The target is the uncharacterized 21.1 kDa protein from the mobD-ri intergenic region of phage T4: MMSEAKRLVLEVSPLFGELAIEKVNNMYRLTQEDDMLYFTPSEIVRLTQIEYAYTDKIVSINDEHKIHFYSSCPGFNIKSESMCLSINNWDNFITNIKYFYDSTKRKHNLKWFKKCNAIITNSCNQNDETILNVSKCYEEGDVVSIRQIDDFRSHIITLKKEEAIALKTYLDSVIPTMISK

The starting design is an 85-residue minibinder: GVRFYPSRDPNVRLKFGFDHTANNGDRYEIFVTALLQGRYVHVDLMIIDDDGDTYENNFVIPRRDRSDDELVEAIVRIVREELDQ

A model of the two together, with the target as the first chain:
């Protein structure tokens, strides 16, 4: 289905040309016309952590690659030596970079953390998920996390084992009385 | 050291990254999001190795009136110890 090499067009500009990202082996390559910058996966993640600046500002992604923000316009540059990418829309750029990374990353769970996840879609709130997991709590015993992430913030409820038992007992008693439609 | 990042989520106390070379020579970059909830700090991890493999997990620590510096130190120590095993 999906080829080994993936490519995504990030932006098309009459002035600056087509900006694209592709995964080349274990690196990410951003290209625009004859300009080309390579990033490790972790440097791509660093890039997504940077906040847009409305002022003249230079922010380093690594020792080599720098983002240039300008107070005079919403566009920005990513520069390294003689290479320069010119990009018009920060929000679109970051959204597409995150999407591309998520679709191309190799994901694993570390076995040394206890994790049993269940995801429950909250049909009352579109685009919200309720995530339940067991987490190791250092210096104390394991806890159950009930987490809901919306567009604005993460909400967490933390239950110790006895509290999780109490919740289970309540739910066992009431679920048979619920009407499903 | 430690690289601090901003967050728009008011429940996020700290967002930062750091590097670690484990005892076996493996190199990692760790990205941390620490969320406060009551007496707990929920620590979300994204760990990326030299091959670009991504490891995601979380853990919890008690808040215990720790300062930001104390939280960073505790989190970094826990992660490094787990990666060094």

The binder's fifth strand pairs with the target's backbone at R106, H108, K136 and Y138. The site also includes the target's W112 and F113 loop, its strand bearing I156 and T158, and its helix from P41 to Q49. Structures and effects on binding are all computed, judged from a predicted interface rather than measured. Substitutions are in the binder, and each mutant is compared with the baseline, the best design so far.

Is D9W+N58Q+F59L worth pursuing for binding? No, it is predicted to bind worse. W9 lies against target I149, F152, R153 and S154 but forfeits the aspartate's hydrogen bonds to S154. Q58 adds a hydrogen bond to target N133, and L59 adds contact with target W112. The lost bonds may outweigh these gains, though no substitution is tested alone.

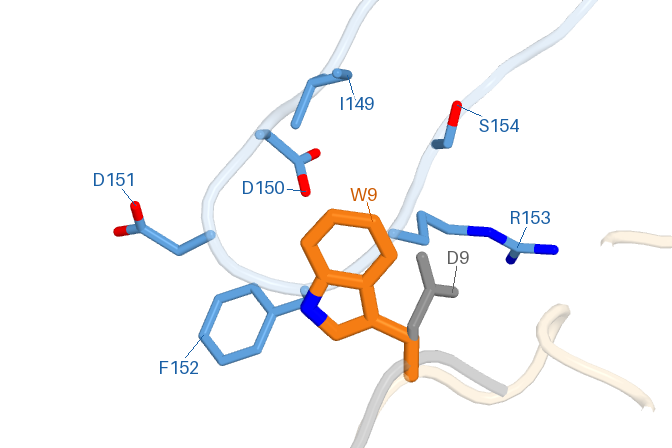
D9W is shown near target I149, F152, R153 and S154, with the old side chain gray, the new one orange and target residues blue. Here and below, any dashes link polar atoms that lie close in one sampled model; the description keeps to bonds found in a majority of the models.

Does Y55H+V60W hurt or help binding? Neither, by prediction. H55 still rests on target H108 and L110, adding a hydrogen bond to the H108 backbone. W60 keeps valine's backbone pairing and its packing against target C137 and V143, so the larger ring finds no new partner.

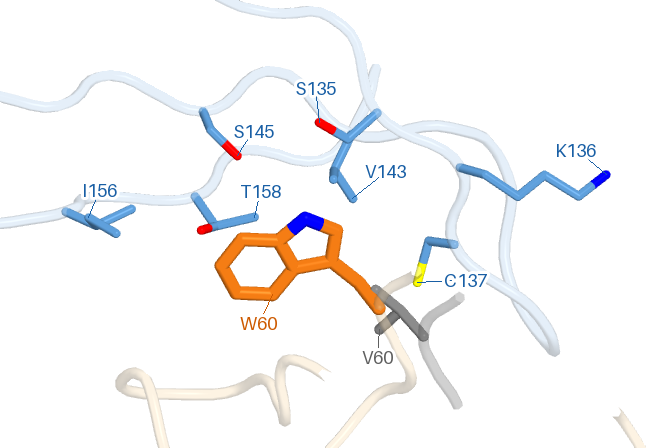
V60W is shown with target K136, C137 and V143.

Does I48V+D51E+N58F reduce binding? No, predicted binding holds. The shorter V48 loses target V45, while the binder's E51 gains a backbone hydrogen bond to target R106. F58 trades a hydrogen bond to target S135 for packing against K115, N133 and S135. Gains and losses may cancel.

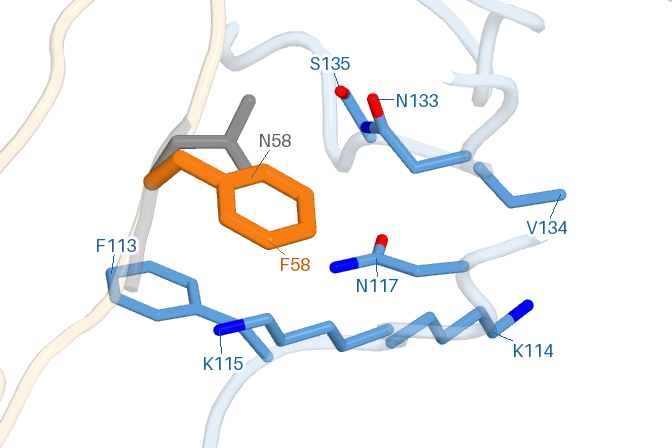
N58F is shown with target K115, N133 and S135.

Is there any binding penalty from R3W+H42N+D51S? Yes, a penalty is predicted. W3 removes a positive charge near target R46 but makes no lasting contact, and the backbone of S51 bonds to target N26 and R106. N42 gives up histidine's packing and hydrogen bond with target T158, and binder Q37 loses its bonds there too. Releasing T158 is a plausible cause.

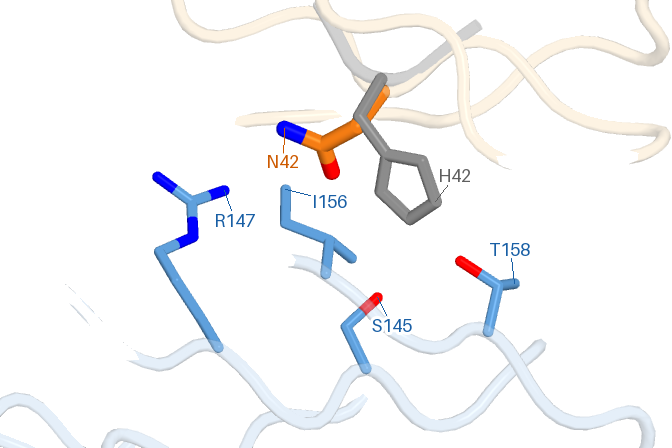
H42N is shown with target S145, R147, I156 and T158.

How does D51E+A74L bind compared with the baseline? Slightly more tightly, as modelled, and it becomes the baseline. Binder D51 only grazes target N26, whereas its replacement makes a backbone hydrogen bond to target R106. Neither alanine nor leucine at binder position 74 steadily touches the target here. Elsewhere, binder I47 meets target W112 and binder R64 gains a salt bridge to target E140. Neither substitution can be credited alone.

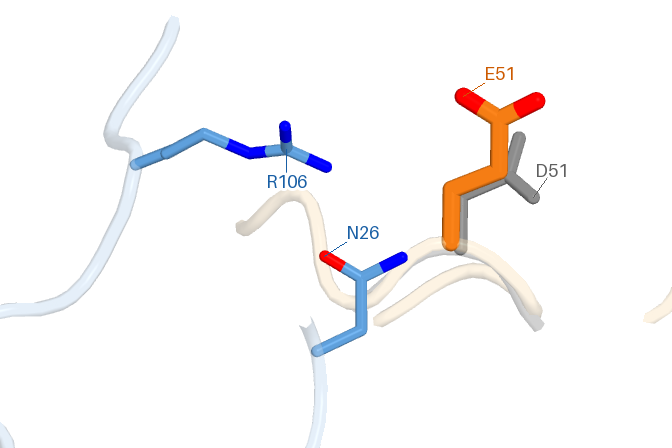
D51E is shown with target N26 and R106.

Does T54V+N57M raise binding? It doesn't; predicted binding is flat. V54 preserves the strand pairing but lacks the hydroxyl that bonds to target Y101. M57 exchanges hydrogen bonds to the target's W112 and F113 backbone for added packing against L110, which may compensate.

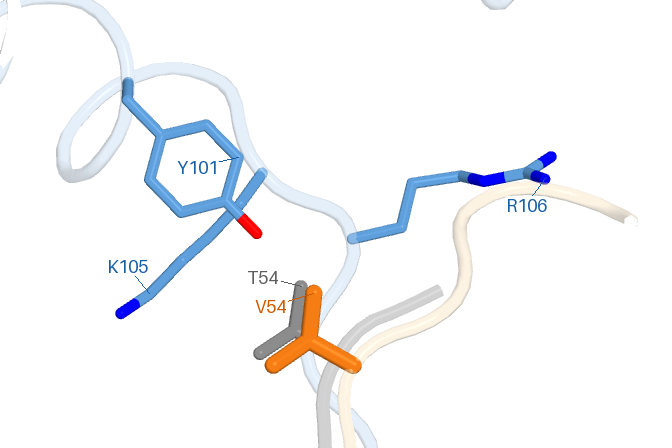
T54V is shown with target Y101, K105 and R106.

Is the K15H+R64V mutant worth pursuing? No, its predicted binding is far worse. H15 loses lysine's hydrogen bond to target Q49, and V64 loses arginine's salt bridges to target E139 and E140. The binder shifts, and its Y5 and P6 lose their hold on target Q49 and E51. One or both long, basic side chains probably help hold it in place.

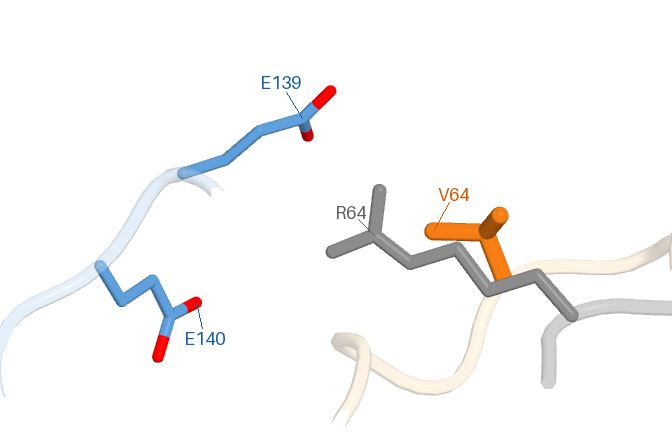
R64V is shown with target E139 and E140.

Does Y40L+I47F help binding or hurt it? It hurts, according to the prediction. L40 keeps contact with target T158 but loses C137, which the tyrosine ring reaches. F47 retains target W112 and adds L110, so the local loss is at binder position 40.

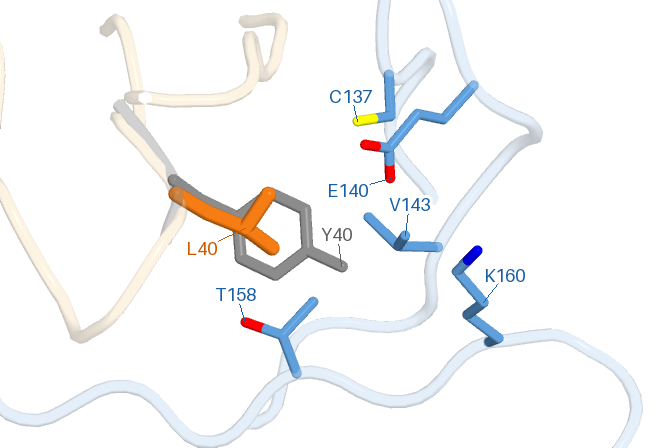
Y40L is shown with target C137, E140 and T158.

Does D53N+T54S+N57D reduce binding? No, it slightly increases predicted binding, and all three substitutions are carried forward. N53 gives up a salt bridge to target R106, and S54 loses the bond to target Y101 while keeping the strand pairing. D57 bonds to the target backbone at K114 as well as W112 and F113. A carboxylate is well suited to a loop's backbone NH groups, which may outweigh the losses.

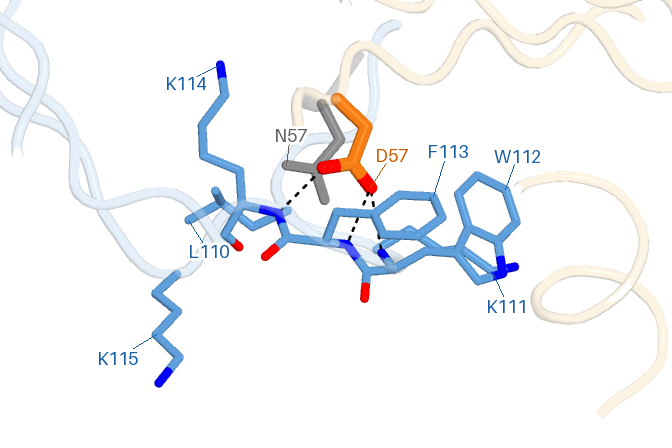
N57D is shown with the target loop around W112, F113 and K114.

Is there any penalty from L35I+I48V? None; a slight bonus is predicted, making this the new baseline. I35 keeps target I156 and adds S154, while V48 holds target P41 and S42 but loses V45. The backbone pairing also lengthens, joining binder G52 to target R106 and binder E56 to target L110, which may contribute.

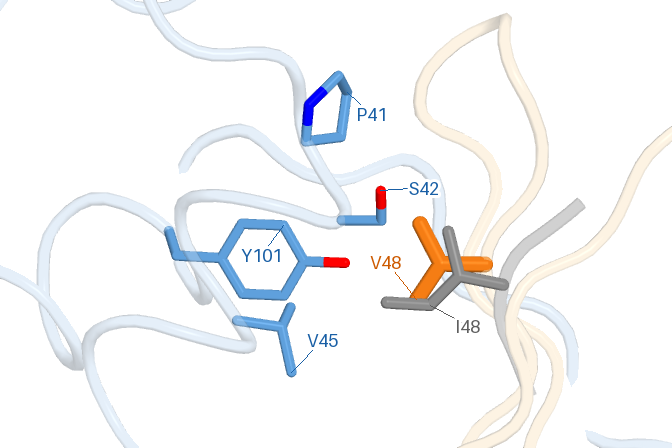
I48V is shown with target P41, S42 and V45.

How does Q37S+D57Y+R77W compare with the baseline? It is expected to bind more weakly. S37 still bonds to target T158, but W77 loses arginine's hydrogen bond to target Y138. Y57 leans on target F113 and K114 without any of aspartate's bonds to the loop backbone. Packing seems a poor replacement for these polar contacts.

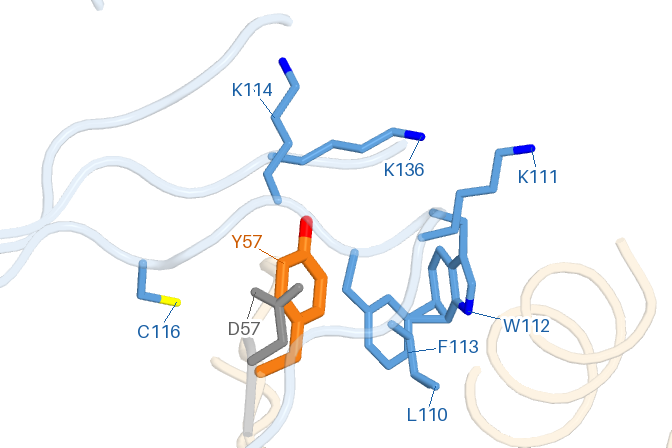
D57Y is shown with target L110, W112, F113 and K114.

Does S54V+D57N raise binding? It doesn't; it lowers predicted binding. V54 makes the same contacts as serine, but N57 bonds to the target loop only at F113, losing W112 and K114. Binder E56 also loses its pairing with target H108 and L110. The missing carboxylate is the likelier cause, though it is not isolated.

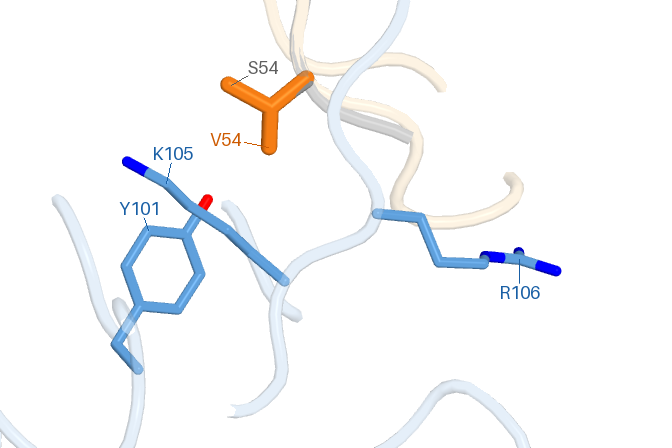
S54V is shown with target Y101, K105 and R106.

Is R39Y+Y55L+E56Y worth taking further? No, its modelled binding is worse. Y39 turns a salt bridge with target E140 into a hydrogen bond, while L55 preserves packing against target H108 and L110. Y56 loses both the salt bridges to target K105 and K107 and its backbone pairing, leaving a hydrogen bond to K105. This basic stretch appears to prefer an acidic partner.

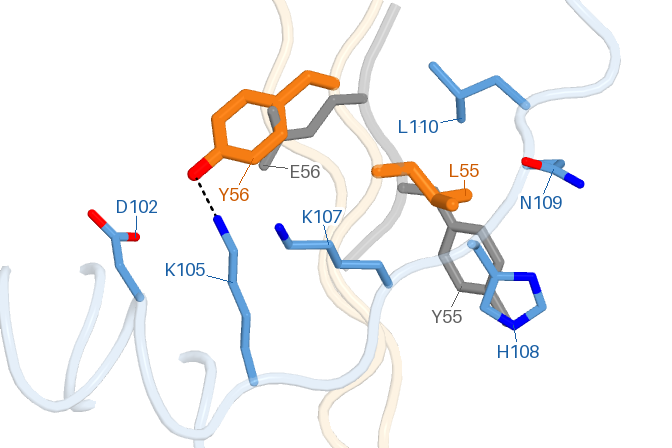
Y55L+E56Y is shown with target K105, K107, H108 and L110.

Does L45I+I47F hurt or help? Neither; computed binding is about the same. Binder L45 only brushes target F113, whereas I45 rests against target W112. F47 again adds target L110, without a net benefit. Its tolerance here suggests that Y40L is the costly part of Y40L+I47F.

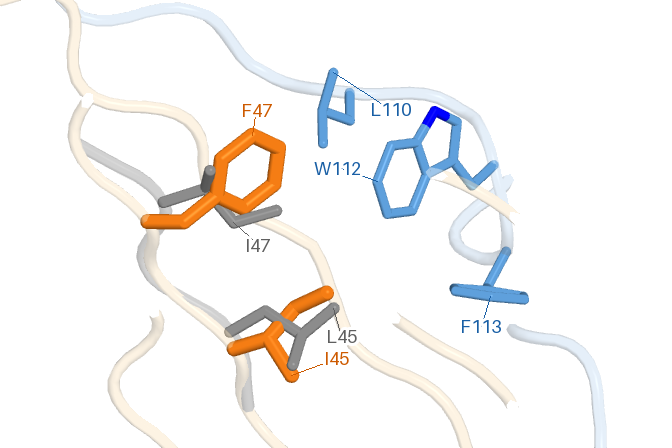
L45I+I47F is shown with target L110, W112 and F113.

Does G17S+D50E+R63K reduce binding? No, predicted binding increases, and the mutant is kept. Binder positions 17 and 63 have no stable target contact before or after, and E50 only skims target N26 and P41. Binder R3 now lies against target R46, and binder Q37 moves its hydrogen bond from target T158 to the I156 backbone. These small changes do not explain the gain.

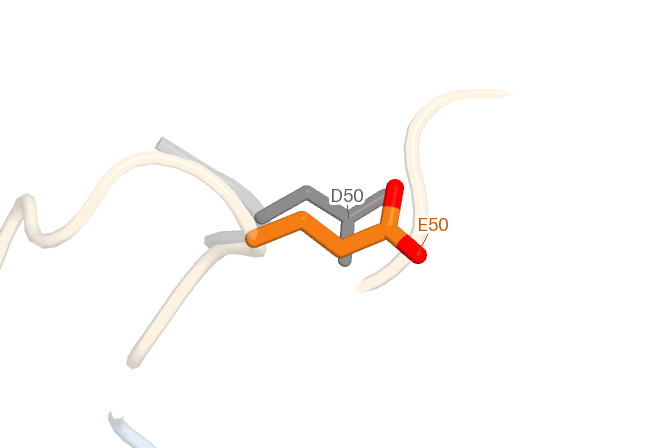
D50E is shown, with no target residue near enough to draw.

The best design combines G17S+L35I+I48V+D50E+D51E+D53N+T54S+N57D+R63K+A74L and is predicted to bind far better than the starting design: GVRFYPSRDPNVRLKFSFDHTANNGDRYEIFVTAILQGRYVHVDLMIVDEEGNSYEDNFVIPKRDRSDDELVELIVRIVREELDQ

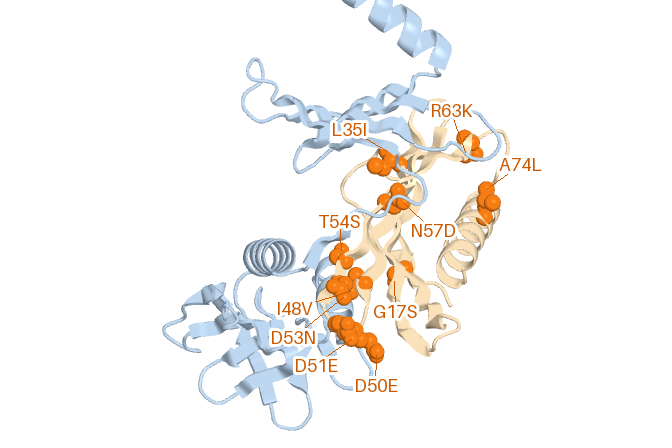
The final complex is shown with the target pale blue, the binder pale orange and the side chains that differ from the start as orange spheres.

The predictions favor a binder strand that pairs with target R106, H108 and L110 through positions 52, 54 and 56, and with target K136 and Y138 through position 60. Small side chains suffice at 54 and 60. Acidic ones are favored at 56, facing target K105 and K107, and at 57, where aspartate engages the target's backbone from W112 to K114.

Around that strand, they favor keeping binder Y40 and H42 against target T158, binder D9 bonded to target S154, and the binder's basic K15 and R64 facing target Q49 and the acidic E139 and E140, respectively. Modest hydrophobic side chains suit binder positions 35, 47 and 48. Because the substitutions come in groups, these individual preferences remain inferences. The main things to avoid are shortening side chains that anchor the interface and trading well-placed charged residues for aromatic bulk.